Interviewer: The target is the Sm-like protein LSm1, from Pentapetalae.

Target sequence: MSWSGPEDLYLSTSLASYLDRKILVLLRDGRKLLGTLCSFDQFANAVLEGACERVIVGDLYCDIPLGLYVIRGENVVLIGELDSEKEDLPPHMSRVSVAEIRKAQKAERDATDLKGLIRKRMEFLDMD

Starting binder: QFIMIGHDDMSAEEFLDLAEDAVEEYLLIQLGAPESEEDARRKERERRRQMREIMQQFREQLAQ

The two are predicted to dock like this:
């Protein structure tokens, strides 16, 4: 069963219901953008107002401000509507600076790479 | 309610990996900040339940 892409007219109707709404947009590279949908076209190109990139690493997060931001439809994977009155994360989440969140992202990537390497070495040793 | 956008060069597995992280964030926002420790536990249970349901719906749509 093939997945129907953006050429379906359903997409234009669905996006219209989100105009002037706060939305979360997932991009192909894994970035998550939050913002108010100002405009869109049939290819899911979109303009967000008051946009930010929300980066979460463990219990740390940062909202990196983007302002008025243009999203290319070819990069959009998922869109969801957010309650405009609630943007707070649970209290165990700690807001940090852009520099701190980027450092935490790098550390998470390095740790994931190391776990992968250790797992492969453990599997190799078990082959005997 | 989510709008899924298909791409010819993205597998269902790739989509689901990306989507899980985004849905988790979405649910954290939508359920809001807890008002008490008991409320926090209730919201965590609800978040996990909704995550399972949403991800299953994505899998079913991708299998069509």
């Amino acid at each position: 069963m093939s997945w129907s892409g953006p050429e379906d007219l359903y997409l234009s109707t669905s996006l219209a219901s989100y105009l002037d709404r706060k939305i979360l947009v997932l991009l192909r590279d894994g970035r998550k953008l939050l913002g108010t949908l100002c405009s869109f076209d049939q290819f899911a190109n979109a303009v967000l107002e008051g946009a930010c990139e929300r980066v979460i690493v463990g219990d740390l997060y940062c909202d990196i401000p983007l302002g008025l931001y243009v999203i290319r439809g070819e990069n959009v994977v998922l869109i969801g509507e957010l309650d405009s009155e609630k943007e707070d994360l649970p209290p165990h989440m700690s807001r940090v600076s852009v520099a701190e969140i980027r450092k935490a992202q790098k550390a998470e990537r390095d740790a994931t790479d190391l776990k992968g390497l250790i797992r492969k070495r453990m599997e190799f040793l078990d082959m005997d | 309610q989510f709008i899924m956008i298909g791409h010819d060069d993205m597998s269902a597995e790739e989509f689901l990996d990306l989507a899980e992280d985004a849905v988790e964030e979405y649910l954290l926002i939508q359920l809001g900040a807890p008002e008490s420790e008991e409320d926090a536990r209730r919201k965590e249970r609800e978040r996990r339940r909704q995550m399972r349901e949403i991800m299953q719906q994505f899998r079913e749509q991708l299998a069509q």

Designer: Every structure and outcome here is a computed prediction, with nothing measured in a lab.

Interviewer: The first trial swaps M4→V, I5→F and D17→E. In the binder's strand, M4 touches target W3 and L78, and I5 touches target L11, V76 and V77; helical D17 has no steady partner. Is this a better binder?

Designer: No, it's predicted to be poorer. F5 reaches target A44 and I79, but V4 loses W3. The binder shifts, pulling its M10 and F15 off target V77, which may outweigh the gains.

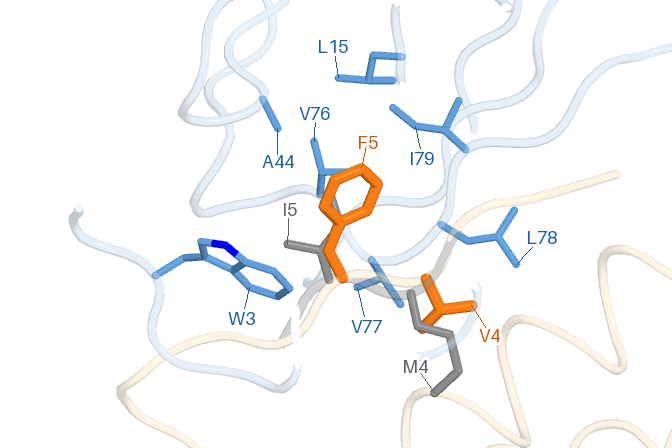
I5→F and M4→V near target W3, V77 and L78, with old side chains gray, new ones orange and target residues blue. The close-ups each come from a single predicted structure, whose polar contacts are dashed; the text counts only contacts that most of the models share.

Interviewer: Next come L18→I, L28→H and F58→Y, at helix positions touching target R28, P90 and L78 respectively. Do they sacrifice binding strength?

Designer: Yes, predicted strength drops. The binder shifts, I18 moves to target V77, and H28 and Y58 hardly make contact. Those two sites may prefer nonpolar partners.

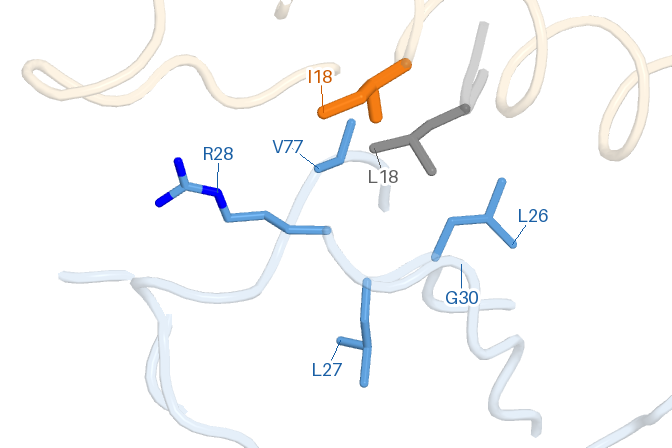
L18→I near target R28 and V77.

Interviewer: Does M4→V with G6→A and E24→R strengthen binding? Binder G6 grazes target W3, and E24 has no steady contact.

Designer: No, modelled binding weakens. V4 again loses target W3, and binder H7 leaves target R28. Either loss could matter.

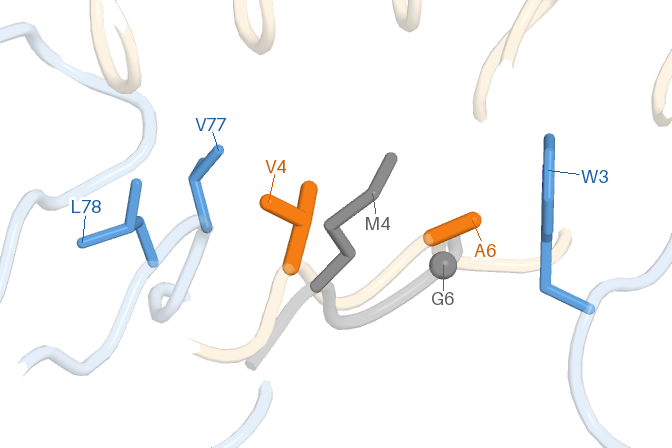
M4→V and G6→A near target W3 and L78.

Interviewer: Take I3→M and D9→Y. Binder I3 lies against target S14, L15 and Y18, while loop residue D9 forms a salt bridge with target R28. A better binder?

Designer: They're predicted to be on par, so we keep the starting design. M3 retains those partners. Y9 rests against target R28 and hydrogen-bonds to the E74 and V76 backbone, perhaps compensating for the lost bridge.

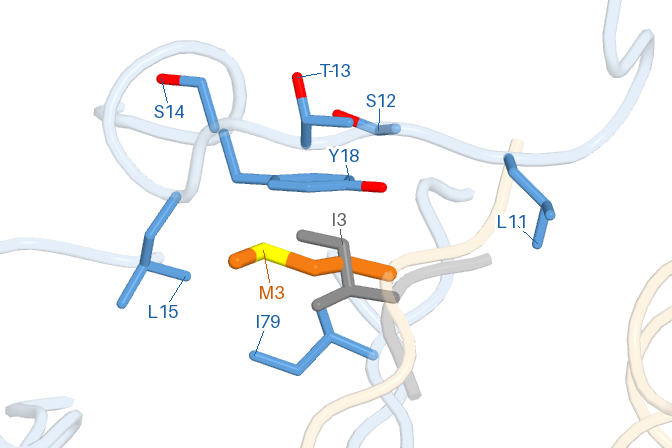
I3→M near target S14, L15 and Y18.

Interviewer: Do Q1→L and L18→F cost strength? The binder's Q1 backbone hydrogen-bonds to target Y18, and its L18 touches target R28.

Designer: Yes, the predicted loss is large. No reliable bound arrangement emerges, so contacts can't explain it.

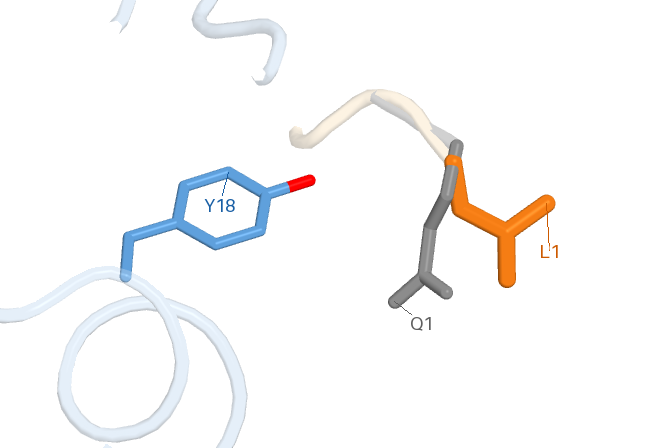
Q1→L near target Y18.

Interviewer: Does pairing just I5→F and G6→A strengthen binding? The old residues sit by target V76 and W3 respectively.

Designer: Yes, predicted binding strengthens, and this becomes the working design. F5 keeps its backbone bond to target V77 and adds A44 and I79, plausibly filling a hydrophobic patch better. A6 has no steady partner. Both swaps appeared in losing trials, so context matters.

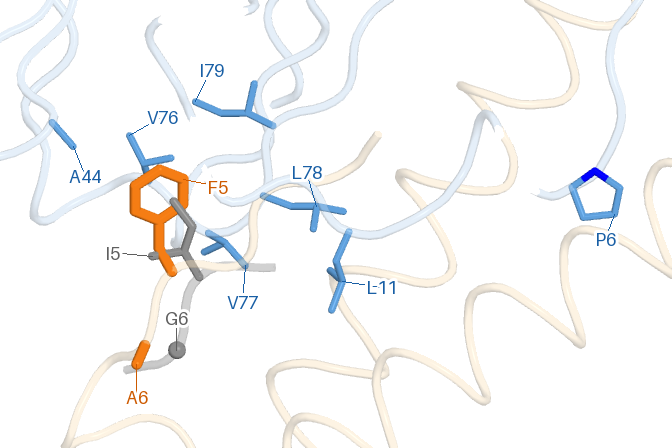
I5→F and G6→A near target A44, V76, V77 and I79.

Interviewer: Now I3→Q, V23→L and E25→M. Binder I3 touches target S14, L15 and Y18, and V23 brushes target L78. Helical E25 lies against target L24, R54 and I56 and salt-bridges K32. Is this better?

Designer: Yes, it's the better binder in prediction, and all three carry forward. Q3 hydrogen-bonds to target S14, while L23 has no steady contact. M25 gives up the bridge but keeps its neighbors, whose hydrocarbon portions may suit methionine. No swap earns sole credit.

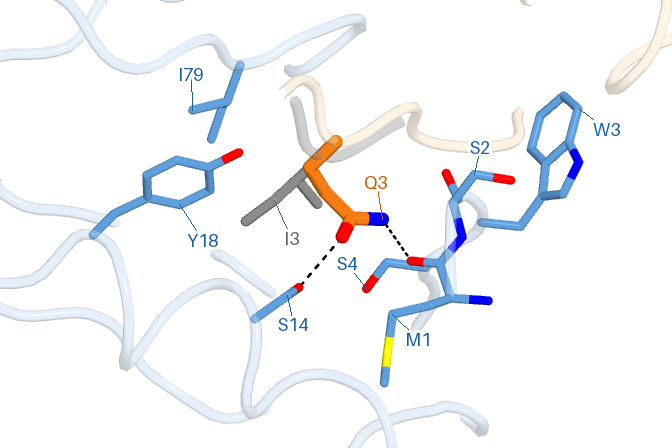
I3→Q near target S14, Y18 and I79.

Interviewer: Do M4→D and A19→N sacrifice strength? Binder M4 now only skims target V77 and L78, and A19 skims target L26 and L78.

Designer: Yes, predicted strength falls sharply, with no dependable placement of the binder. Polar groups may be costly beside this greasy surface.

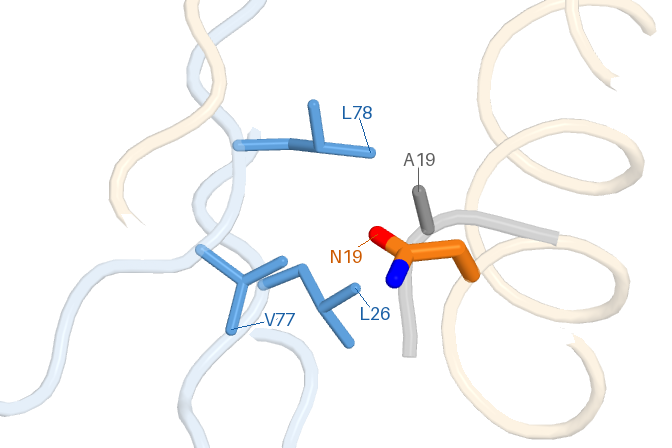
A19→N near target L26, V77 and L78.

Interviewer: Do F2→M, M4→F and L62→I strengthen binding? Binder F2 covers target L78 and G80, M4 makes glancing contact, and L62 has no steady partner.

Designer: No, modelled binding is much weaker. I62 reaches target W3, but F4 adds little, M2 loses target G80, and binder F58 leaves target L78. Disturbed packing around L78 may be responsible.

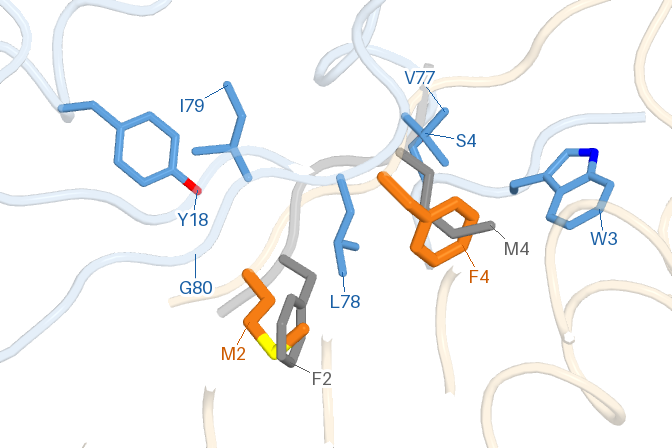
F2→M and M4→F near target L78 and G80.

Interviewer: What about the reversions Q3→I and F5→I? Binder Q3 bonds to target S14, and F5 touches target L15, V76, V77 and I79. A better binder?

Designer: No, they're predicted to be level, and the working design stays. Both isoleucines regain their original contacts and keep the backbone bonds to the target strand. That suggests the retained A6, L23 and M25 together hold much of the improvement.

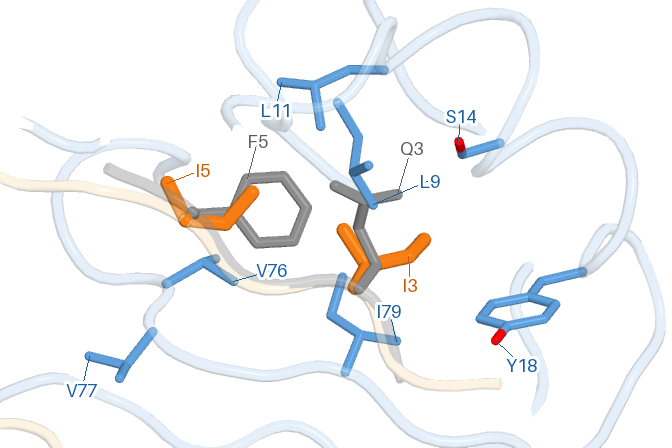
Q3→I and F5→I near target S14, V77 and I79.

Interviewer: Do Q3→T, M10→Q and Q61→Y cost strength? Binder Q3 contacts target S14 and Y18, loop residue M10 rests on target R28 and V77, and Q61 lacks a steady partner.

Designer: Yes, computed strength declines. T3 bonds to target Y18 instead of S14, Y61 finds no partner, and Q10 scarcely reaches the target. Losing methionine's nonpolar cover of V77 may hurt.

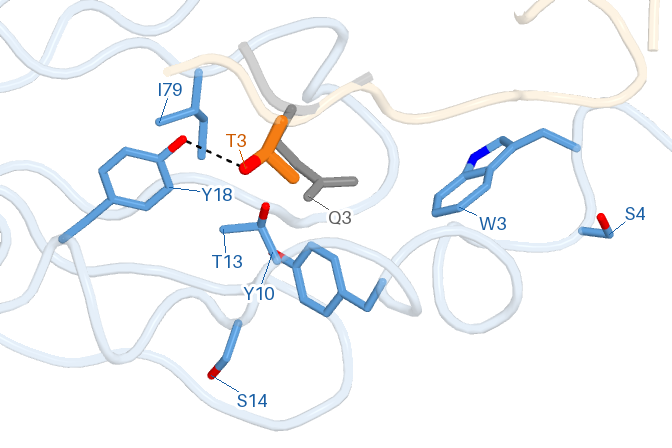
Q3→T near target S14 and Y18.

Interviewer: Do Q1→H, L18→E and A22→K strengthen binding? Binder Q1 bonds to target Y18. On the helix, L18 touches target L26 and R28, and A22 touches target L26 and K32.

Designer: No, predicted binding weakens greatly. H1 gains hydrogen bonds, but the binder shifts, putting E18 against target V77 and K22 against target L26, V77 and L78. Charges probably fit that hydrophobic face badly.

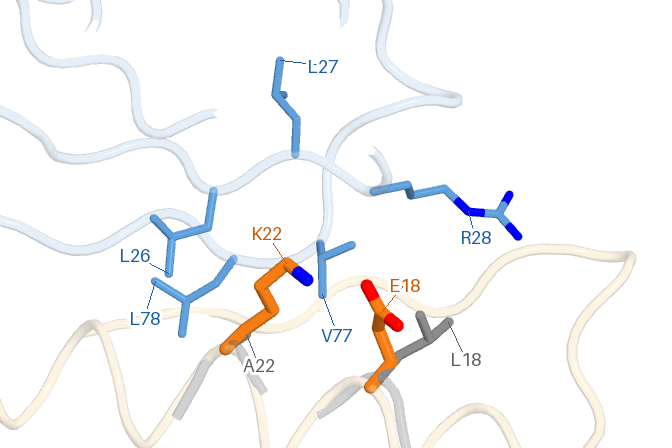
A22→K and L18→E near target L26, R28 and V77, with the old binder laid onto the new pose.

Interviewer: Consider H7→L and D9→L in the binder's loop. H7 touches target R28 and E74 and hydrogen-bonds to the V76 backbone; D9 pairs with target R28. Is this better?

Designer: No, it's predicted to be far poorer. L7 loses steady contact, and L9 merely leans on target R28. Since the trial with D9→Y tolerated losing the bridge, H7 is the likelier loss, though leucine also lacks tyrosine's hydrogen bonds.

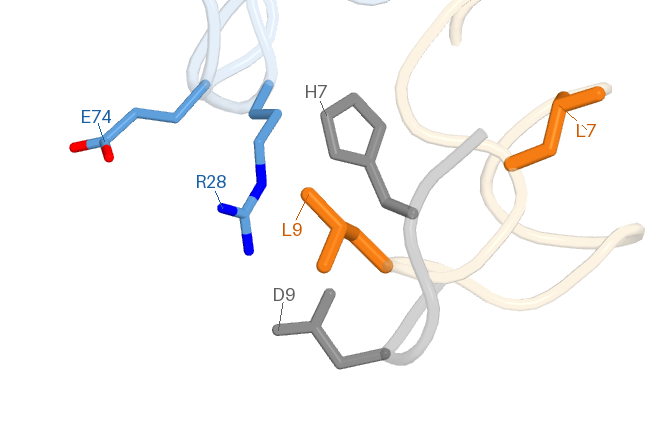
H7→L and D9→L near target R28 and E74, with the old binder laid onto the new pose.

Interviewer: Do Q30→H and L62→Y sacrifice strength? Binder Q30 touches target L82 and bonds to the D83 backbone, while L62 has no steady contact.

Designer: Yes, modelled strength falls. H30 trades those contacts for a backbone bond with target K86, and Y62 adds none. The helix's grip on this target loop probably loosens.

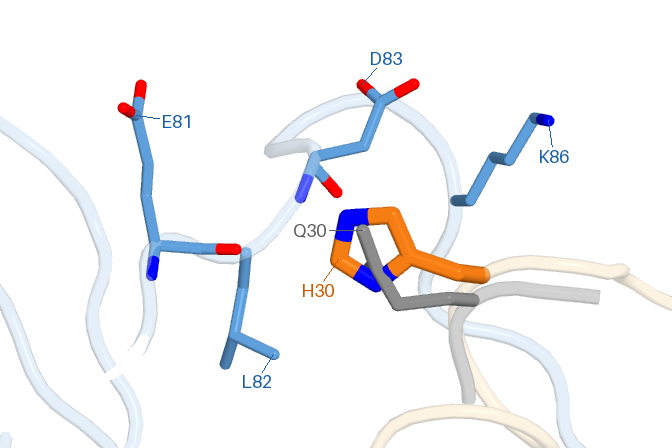
Q30→H near target L82, D83 and K86.

Interviewer: Do F2→M and L62→A strengthen binding? Binder F2 lies over target L78 and G80, and L62 is off the interface.

Designer: No, predicted binding is weaker. M2 keeps both partners and A62 has none, so the contacts don't explain the drop.

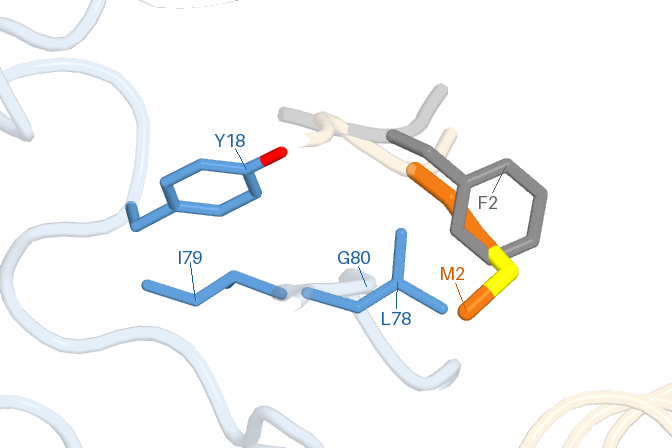
F2→M near target L78 and G80.

Interviewer: Take F5→M, L28→Y and L31→Y. Binder F5 sits in the patch around target V76, L28 touches target L89 and P90, and L31 has no steady partner. A better binder?

Designer: No, it's predicted to be much poorer. M5 loses target L15 and I79, Y28 trades target L89 for H92, and Y31 stays unengaged. Thinner hydrophobic packing is a plausible cause.

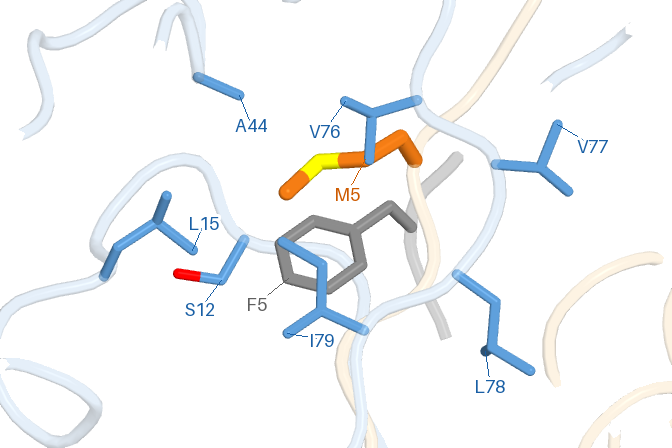
F5→M near target L15, V76, V77 and I79.

Interviewer: Which design is best overall, and what does this target want?

Designer: The working design, carrying I3→Q, I5→F, G6→A, V23→L and E25→M. It is predicted to bind far better than the start, with a confidently modelled interface.

Final binder: QFQMFAHDDMSAEEFLDLAEDALEMYLLIQLGAPESEEDARRKERERRRQMREIMQQFREQLAQ

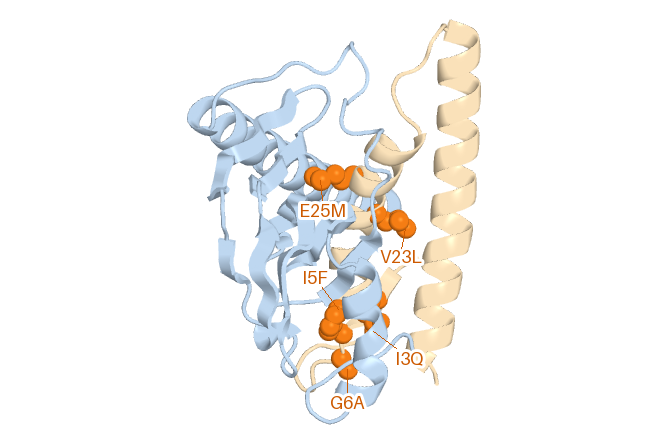
The final complex, with target pale blue, binder pale orange and side chains that differ from the start as orange spheres.

Designer: The predictions favor a binder strand whose positions 3 and 5 bond to the backbone of target I79 and V77. It suits phenylalanine at 2, glutamine or isoleucine at 3, methionine at 4, and phenylalanine or isoleucine at 5. In the binder's loop, they favor H7 and a hydrogen-bonding side chain at 9 near target R28, with nonpolar M10 over target V77.

Along the helix, they favor nonpolar L18, A22, M25 and L28, with Q30 reaching the target's D83 backbone. They argue against charged or polar swaps facing target L26, V77 and L78, and against stripping the loop of its hydrogen bonds. Because swaps always came in groups, each single-position preference remains an inference.